# Redesigning a minibinder for a lipoyl-binding domain, one variant at a time

The target is a lipoyl-binding domain-containing protein from a Crocinitomicaceae bacterium, and the binder is a 94-residue minibinder.

Target sequence: MIKAAYNKTTHLELSQDAISKMEIVKINIEDNTVNLRIGNNKYHCKLLKKYPEENSYFIKVNGTLIELEKKNHYSDIISKISKYTNSDQKINKLVSPMPGLILEIQTKAGEKVKKDEPLIILEAMKMENVLCSPVDGIIREILVNTKQTVEKNSVLIKFDT

Starting binder sequence: GPPPRVRVRVRLEVDGEVYEFEVDMPEPEDDEPLVYAQELARAALALYRRRRGRRGPPSAEDLRVYAAVAIAALLVMLSPEELRELRRRRRRRQ

Computed backbone of the complex, before any changes:
């Protein structure tokens, strides 16, 4: 049994600080391997396949197989167009990017959050989607509940920034 | 305007079981690959734990999944040339 010493700073302990101190021990480009160390832990990583035109990658890390596929080149173009056409104010809300069902809310009013922190789990298109904070800020108001359906662009969270 | 967003499909195979989900997050800034990798890993871990019905503090298994996703994301974002450059800079700074 692994004995966990819980405190307010140790859950998800591969913190930004630990990852930023990551040591790359060895790189072998010919077989696409990287050996690295984070604290007392060693990781053997191998890039098994890559499909760069599809932004799809298969990686093995200490026996765990991970496939990553980055989407949204089209959404990147639309976002740039919107930037040029908007009279901008600071971002102060999280909206839903698609219709779906709120499965989980991982924050509460008054909490301080960082950009990219997961806040809401949304079920859309038979997949769970994590919606992350667009800003550093404080949760001002949560406008939805679990099991609530939402439409595209429904406001889910308002921030104080 | 709203910040650009990116959608990442993550498929994990852990002990022969497959977990698949999408993470919708703000597009990472170019000079913060470690931050991006950490946030993707947090999102992936949240969905993994939900599928497993886990509550409470992260387990050792949770931390291994988190680390695996973070490392995979970082390696995808950095070319082999960039990895060698990062290694050289860290050695010179020490």
């Amino acid at each position: 049994m692994i004995k966990a010493a819980y405190n307010k700073t140790t859950h998800l302990e591969l913190s930004q600080d630990a990852i930023s101190k990551m040591e790359i021990v060895k790189i072998n480009i010919e077989d696409n391997t990287v050996n690295l160390r984070i604290g007392n832990n060693k990781y053997h990583c191998k890039l098994l396949k890559k499909y760069p035109e599809e932004n799809s990658y298969f990686i093995k890390v200490n026996g765990t197989l991970i496939e990553l596929e980055k989407k949204n080149h089209y959404s990147d173009i639309i976002s740039k167009i919107s930037k040029y056409t908007n009279s901008d104010q600071k971002i102060n809300k999280l909206v839903s990017p698609m219709p779906g069902l709120i499965l989980e809310i991982q924050t509460k009013a008054g909490e301080k959050v960082k950009k990219d922190e997961p806040l809401i789990i949304l079920e859309a298109m038979k997949m769970e989607n994590v919606l992350c904070s667009p800003v550093d800020g404080i949760i001002r108001e949560i406008l939805v509940n679990t099991k609530q359906t939402v439409e595209k662009n429904s406001v889910l969270i308002k921030f104080d920034t | 305007g709203p910040p650009p967003r990116v959608r990442v499909r993550v498929r994990l195979e852990v002990d022969g079981e497959v977990y698949e989900f999408e993470v919708d997050m703000p597009e990472p800034e170019d000079d913060e690959p470690l931050v991006y990798a950490q946030e993707l890993a947090r999102a992936a871990l949240a969905l993994y734990r939900r599928r497993r019905g886990r509550r409470g503090p992260p387990s050792a298994e949770d931390l291994r999944v988190y680390a695996a996703v973070a490392i995979a994301a970082l390696l995808v974002m950095l070319s082999p040339e960039e990895l060698r450059e990062l290694r050289r800079r860290r050695r010179r700074r020490q």

Every structure here is a computer model, and every verdict on binding comes from a score calculated on that model, not from an experiment.

## 1. E39R

Is E39R, a substitution in the binder's first helix, likely to hurt the interaction with the target? No, the predicted interaction stays about the same as in the parent, here the starting design, which therefore stays in place. Glu39 lies against the target's Asp116, in a loop. Arg39 keeps that contact and adds a salt bridge to Asp116, but it also brings its positive charge close to the target's Lys115. The new attraction and the new repulsion may roughly cancel.

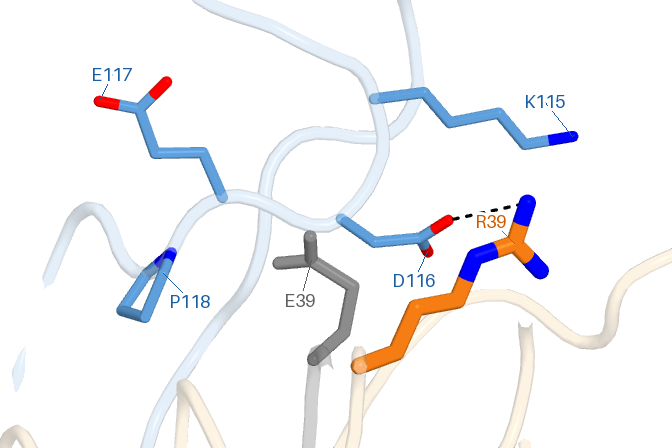
E39R beside the target's Lys115, Asp116, Glu117 and Pro118, with the old side chain in gray, the new one in orange and the target's residues in blue. Dashes in these pictures mark polar contacts in a single prediction; some don't hold up in repeat predictions, and the text doesn't count them.

## 2. L47F

Does L47F, further along the same helix, hurt the binder's binding? No, predicted binding is essentially unchanged, and the parent remains the starting design. Leu47 rests on the target's Ile121, Glu128 and Val130, which sit on neighboring strands. Phe47, larger and aromatic, holds no lasting contact with any of them. Two backbone hydrogen bonds from the binder's Asp24 to the target's Val130 and Cys132 also disappear. The contacts alone would suggest a loss, so they don't explain the level result.

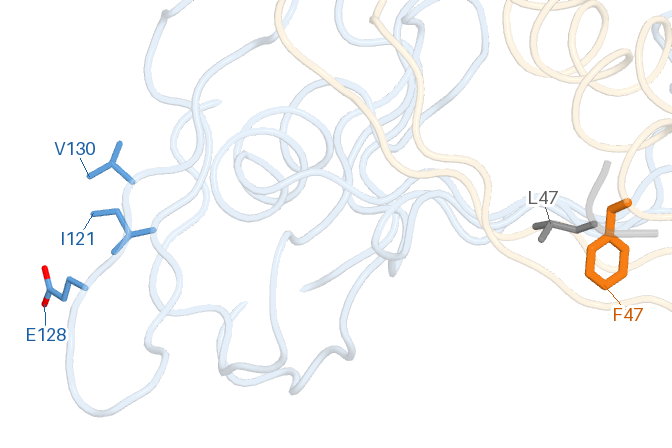
L47F beside the target's Ile121, Glu128 and Val130.

## 3. L47V

Does L47V retain, exceed or fall short of the parent's binding? It is predicted to exceed it, so L47V is carried forward and this variant becomes the new parent. Val47 is smaller than Leu47 and only grazes Ile121, Glu128 and Val130. Nearby, the binder's Phe21 gains contact with the target's Glu128, while Arg50 gives up its salt bridge with Glu104 but still touches it. The contacts don't account for the gain. Taken with L47F, they suggest that tight packing by residue 47 is not essential.

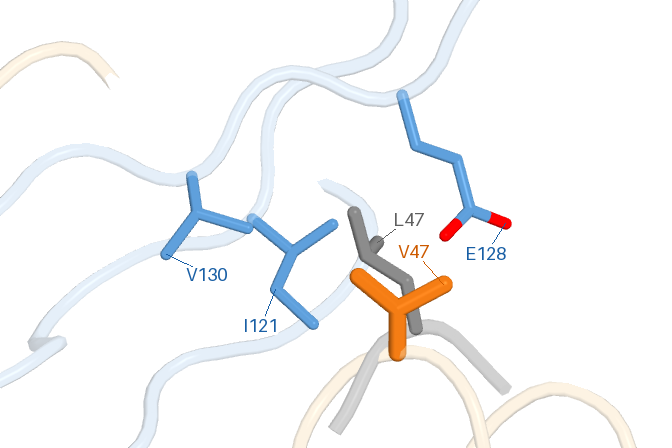
L47V beside the target's Ile121, Glu128 and Val130.

## 4. Q38D

Assume Q38D is introduced into the L47V parent. Is binding to the target predicted to drop? No, it is predicted to stay level, and the parent is kept. Gln38, in the first helix, merely brushes the target's Gln16. Asp38 sits more firmly against Gln16 but forms no hydrogen bond with it. Elsewhere, the binder's Pro58 loses its contact with the target's Tyr6. The shorter, charged side chain finds no partner of opposite charge here, which may be why the closer contact brings no benefit.

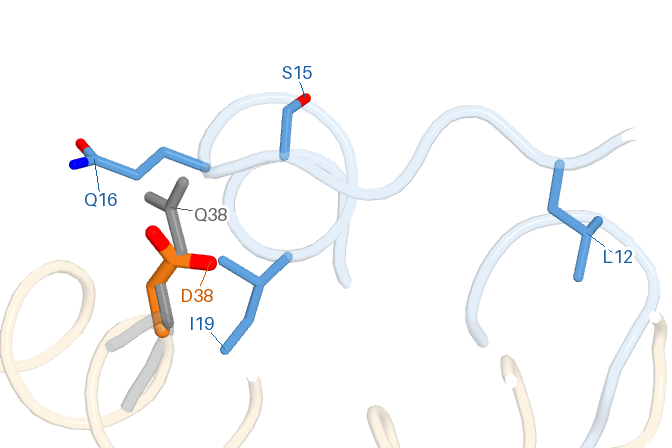
Q38D beside the target's Leu12, Ser15, Gln16 and Ile19.

## 5. L34I

Would L34I, near the start of the first helix, be likely to hurt the interaction? No, the interaction is predicted to stay about the same, and the parent does not change. Leu34 lightly touches the target's Ile19, in a helix. Ile34 makes fuller contact with Ile19 and reaches Ser20 as well. In the same model, the binder's Arg90 loses the hydrogen bond from its side chain to the backbone of Ser20. Leucine and isoleucine are both greasy and similar in size, so a small difference is unsurprising.

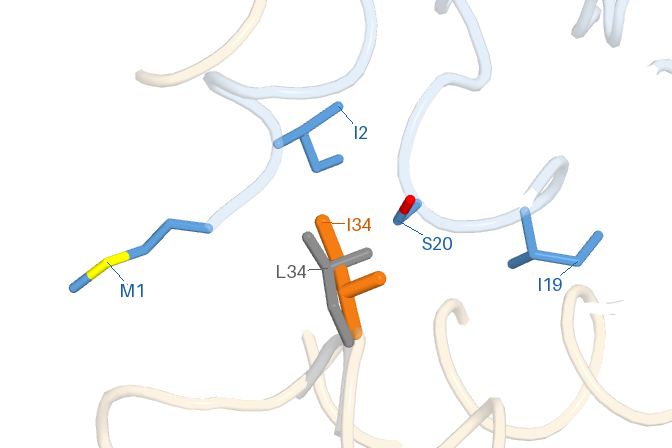
L34I beside the target's Met1, Ile2, Ile19 and Ser20.

## 6. A68V and L83V

Do A68V, in the second helix, and L83V, in the third, hurt the binder's binding when made together? Yes, the pair is predicted to hurt it, and neither substitution is kept. Ala68 touches the target's Val61 and Thr64; Val68 keeps both and adds Ile66. Leu83 rests on the target's Ile24, whereas Val83 has no lasting contact. Arg90 also loses its hydrogen bond to the backbone of Ser20. Valine's shorter side chain may leave Ile24 less well covered, but the two substitutions were not tested apart, so neither can be blamed.

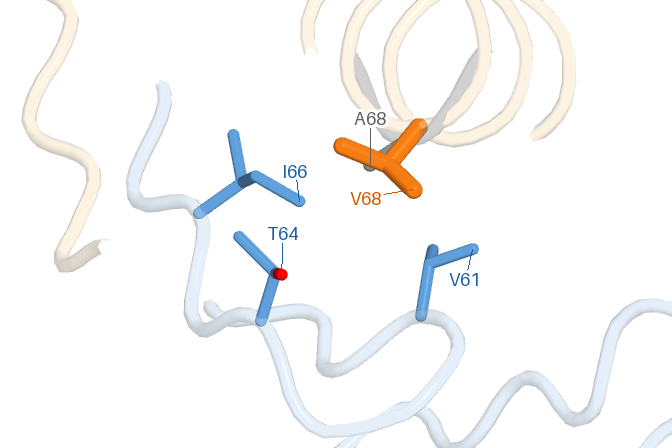
A68V beside the target's Val61, Thr64 and Ile66.

## 7. P58H

Does P58H, in the loop between the binder's first two helices, retain, exceed or fall short of the parent's binding? It is predicted to retain it, and the parent stays as it is. Pro58 packs against the target's Tyr6. His58 leaves Tyr6 and just reaches Leu12. Meanwhile, the binder's Gln38 picks up a side-chain hydrogen bond to the backbone of Gln16 and a contact with Ile19. The lost contact at Tyr6 may be offset by these gains, though the model cannot prove it.

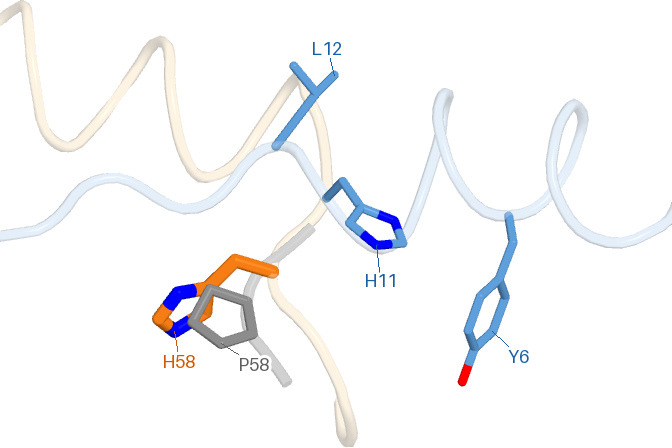
P58H beside the target's Tyr6, His11 and Leu12.

## 8. Q38H

Assume Q38H is introduced. Is binding predicted to drop? No, it is predicted to rise, and Q38H joins L47V in the new parent. Where Gln38 only skims Gln16, His38 packs on both Ser15 and Gln16, and its side chain hydrogen-bonds to the backbone of Gln16. The binder's Arg11 also forms a salt bridge with the target's Glu67, away from the substitution. Histidine is both polar and aromatic, so it can pack and hydrogen-bond at once, a likely advantage over the aspartate tried here.

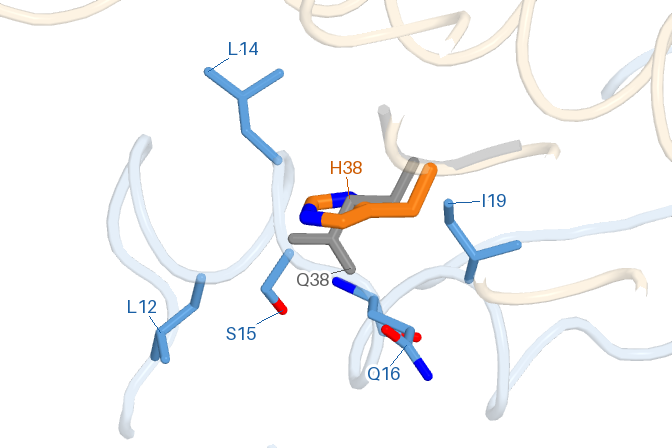
Q38H beside the target's Leu12, Leu14, Ser15, Gln16 and Ile19.

## 9. E22H

Is E22H, in the binder's second strand, likely to hurt the interaction with the target? No, the predicted interaction is about the same, and the parent carries on unchanged. Glu22 forms a salt bridge with the target's Lys71, rests on Met127 and pairs backbone to backbone with Glu128 and Val130. His22 gives up the salt bridge but keeps the backbone pairing and the contact with Met127, and adds Asn129. The surviving strand pairing may help to hold binding level.

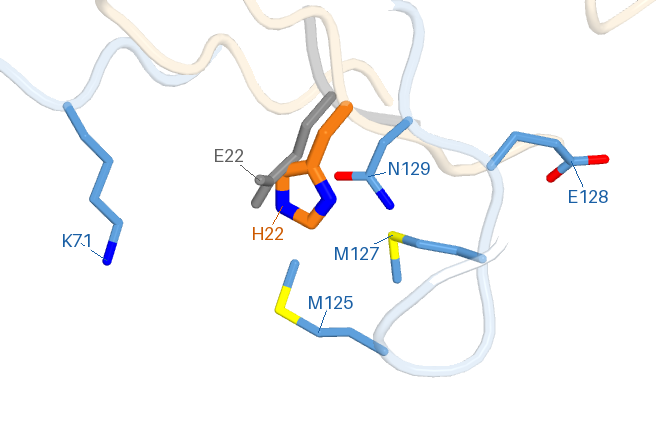
E22H beside the target's Lys71, Met125, Met127, Glu128 and Asn129.

## 10. R9Q

Does R9Q, in the binder's first strand, hurt binding? Yes, it is predicted to, and Arg9 stays in the parent. Arg9 forms a salt bridge with the target's Glu69, pairs with it through the backbone and lies along Lys71. Gln9 keeps the backbone pairing and the contact with Lys71, and even adds a hydrogen bond to Lys71. What it lacks is a positive charge to offer Glu69. Losing that charge pairing is the likeliest reason for the drop.

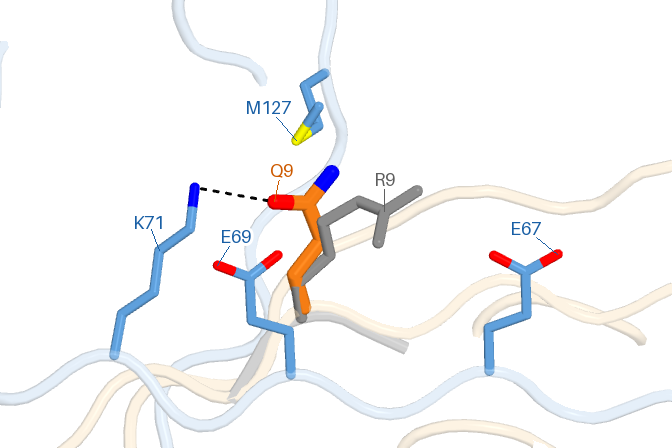
R9Q beside the target's Glu67, Glu69, Lys71 and Met127.

## 11. D24T and Y66I

Do D24T, in the second strand, and Y66I, in the second helix, together retain, exceed or fall short of the parent's binding? They are predicted to fall far short, and both are dropped. Thr24 preserves Asp24's backbone pairing with Val130 and Cys132 and its contact with Leu131, and gains a hydrogen bond to Asn129. Tyr66 touches Leu14 and Ile19, and its side chain hydrogen-bonds to the backbone of Ser15. Ile66 keeps only Leu14, as its hydrocarbon side chain cannot hydrogen-bond. That may matter, but the pair was never separated.

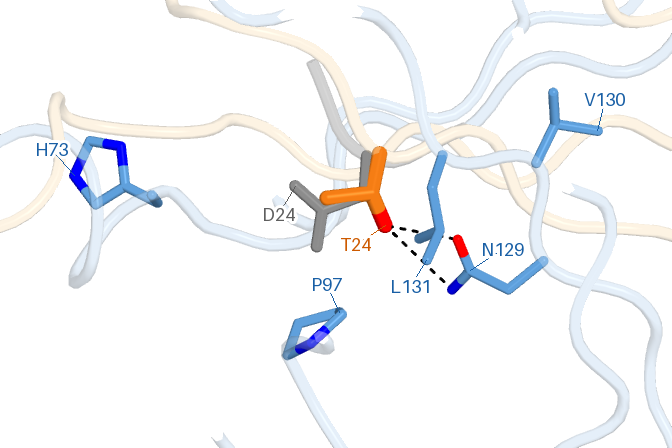
D24T beside the target's His73, Pro97, Asn129, Val130 and Leu131.

## 12. H38D and A46L

Assume H38D and A46L, both in the first helix, are introduced together. Is binding predicted to drop? Yes, it is, and the parent keeps His38 and Ala46. Asp38 loses His38's hydrogen bond to the backbone of Gln16 and its contact with Ser15, and only brushes Gln16. Leu46 makes firmer contact than Ala46 with the target's Gln106 and Ile121. Arg11 loses its salt bridge with Glu67 as well. The weaker contacts at 38 may contribute, but this variant alone cannot divide the effect between the two substitutions.

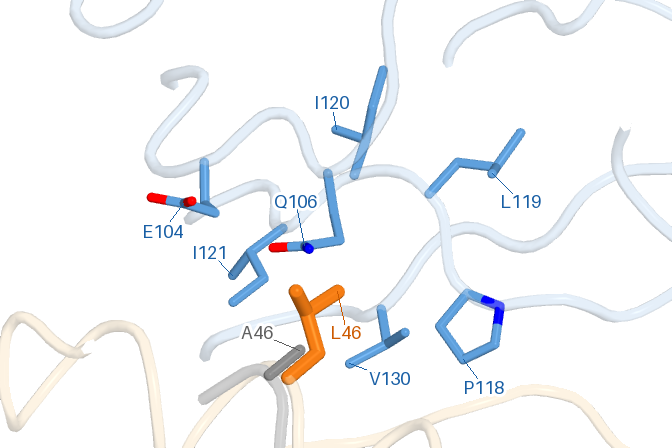
A46L beside the target's Glu104, Gln106, Pro118, Leu119, Ile120, Ile121 and Val130.

## 13. P58N

Is P58N, back in the loop, likely to hurt the interaction? No, it is predicted to stay about the same, and Pro58 remains in the parent. Here, Pro58 packs against the target's Leu14, and Asn58 has no lasting contact at all. Arg11 also loses its salt bridge with Glu67. With both histidine and asparagine predicted level, the side chain at 58 probably contributes little.

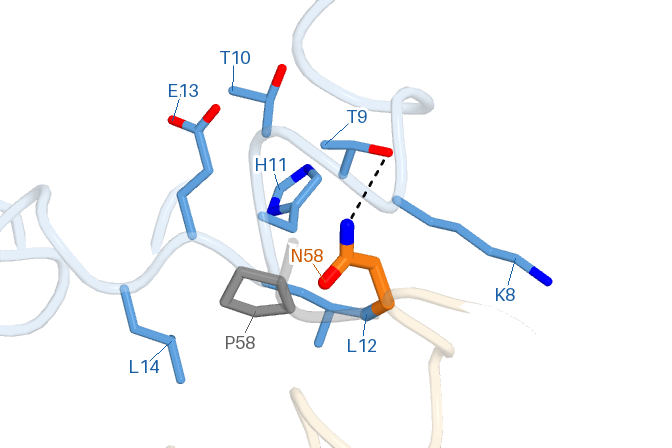
P58N beside the target's Lys8, Thr9, Thr10, His11, Leu12, Glu13 and Leu14.

## 14. A46L and R87L

Do A46L, in the first helix, and R87L, in the third, hurt binding when combined? No, together they are predicted to help, and both enter the new parent alongside L47V and Q38H. Leu46 packs on the target's Gln106, Pro118 and Ile121, which Ala46 hardly reaches, if at all. Arg87 touches Ile24; Leu87 covers Ser20, Met22 and Ile24. Both swaps place a greasy side chain near greasy target residues, a plausible source of the gain, though the share owed to each is unknown.

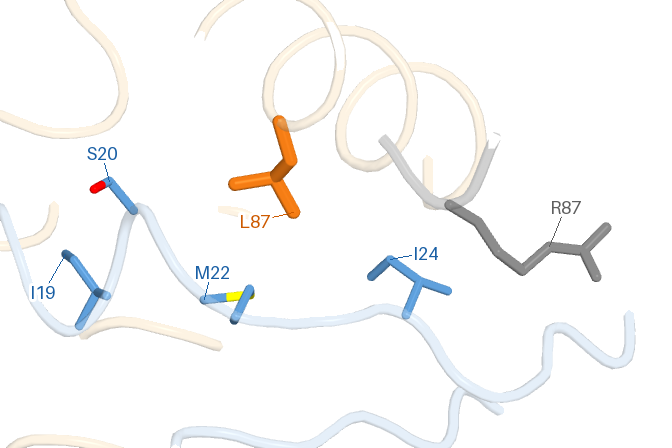
R87L beside the target's Ile19, Ser20, Met22 and Ile24, with the old binder laid onto the new pose.

## 15. L87M

Does L87M retain, exceed or fall short of the new parent's binding? It is predicted to retain it, so Leu87 stays. Met87 still packs on Ser20 and Met22 but lets go of Ile24. Next to it, the binder's Leu83 gains contact with Met22. Methionine is also greasy and of similar size, which fits a level result.

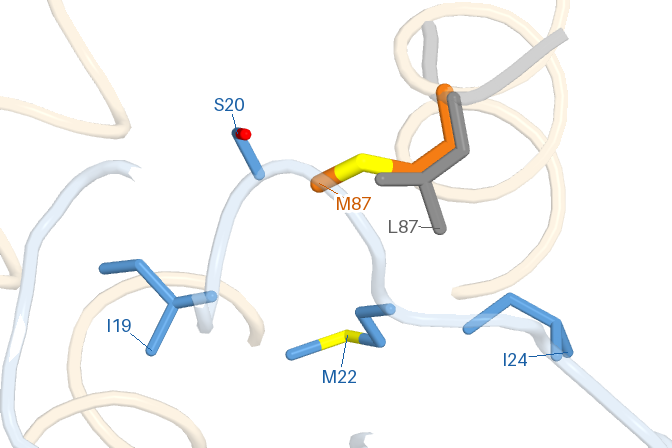
L87M beside the target's Ile19, Ser20, Met22 and Ile24.

## 16. V23Y and L87Y

Assume V23Y, in the second strand, and L87Y are introduced together. Is binding predicted to drop? Yes, it is, and the parent retains Val23 and Leu87. Tyr23 keeps Val130, adds Cys132 and hydrogen-bonds through its side chain to the backbone of Asp116. Tyr87 keeps all three of Leu87's contacts and hydrogen-bonds to the backbone of Ile19. Yet the binder's Leu34 loses Ile19, Pro80 loses Val34 and Glu81 loses Ile27. Fitting two bulkier side chains may disturb their surroundings, but the contacts don't settle it or show which one matters.

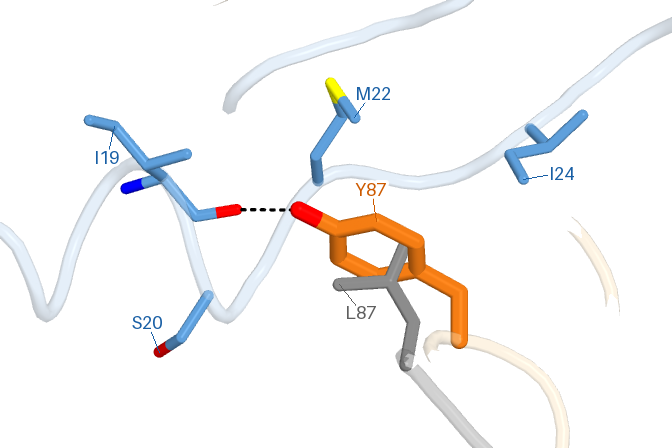
L87Y beside the target's Ile19, Ser20, Met22 and Ile24.

## 17. E39D

Is E39D likely to hurt the interaction with the target? No, it is predicted to help, and E39D is carried into the new parent. Asp39 still touches the target's Asp116, as Glu39 does, with two negative charges close together. The only other change is a lost contact between the binder's Pro58 and the target's Ala4. Nothing in these contacts explains the improvement.

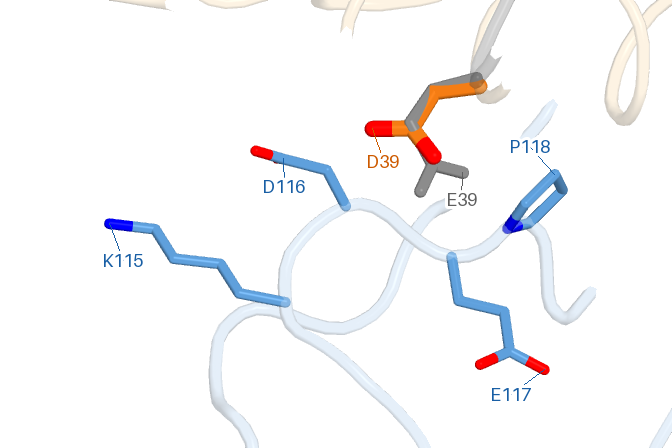
E39D beside the target's Lys115, Asp116, Glu117 and Pro118.

## 18. L34F

Does L34F hurt the binder's binding? No, predicted binding is essentially unchanged, and Leu34 stays. Phe34 packs on Ile19 and Ser20, just as Leu34 does. In the binder's second helix, Val76 loses its contact with Ile59. Like the isoleucine tried here, phenylalanine is greasy, and that shared character may be what this position needs.

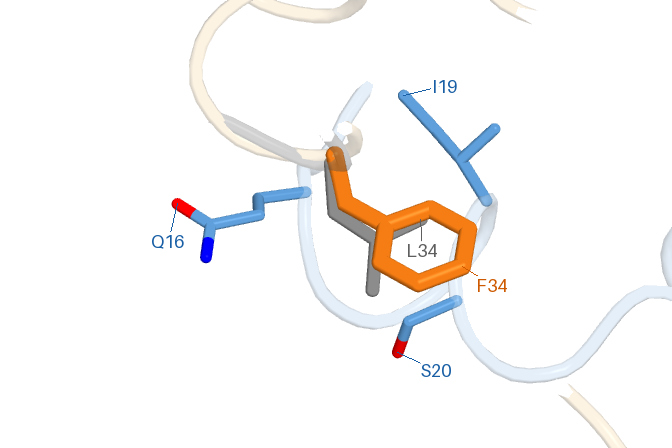
L34F beside the target's Gln16, Ile19 and Ser20.

## What this target wants from a binder

The best design is the parent from E39D. It carries L47V, Q38H, A46L, R87L and E39D, and is predicted to bind far better than the starting design.

Final binder sequence: GPPPRVRVRVRLEVDGEVYEFEVDMPEPEDDEPLVYAHDLARAALLVYRRRRGRRGPPSAEDLRVYAAVAIAALLVMLSPEELRELLRRRRRRQ

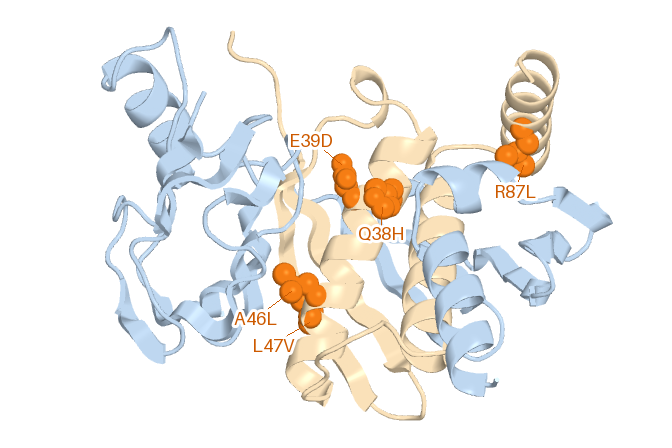
The whole final complex, with the target in pale blue, the binder in pale orange and the side chains that differ from the start as orange spheres.

The predictions favor a positive charge at 9, facing the target's Glu67 and Glu69; neutral glutamine falls short. The neighboring backbone pairing, from the binder's two strands to the target's 65–71 and 128–130 stretches, runs through the final model. At 22 the side chain seems freer, since histidine holds level.

On the first helix, histidine at 38 is favored over glutamine, while aspartate brings no gain. Position 34 accepts leucine, isoleucine or phenylalanine. Valine is favored at 47 and aspartate at 39, for reasons the contacts leave open.

Greasy side chains look suited to the patch around Ser20, Met22 and Ile24. Leucine or methionine serves at 87, while tyrosine there fared worse, though only alongside V23Y. Leucine at 46 is part of one better pair and one worse pair, so its support is conditional. Keeping Leu83 and Tyr66 is the cautious choice, because each was replaced only in a pair that lost ground. Position 58 tolerates change.

The things to avoid, on these predictions, are removing the charge at 9 and assuming that more contacts always mean stronger binding.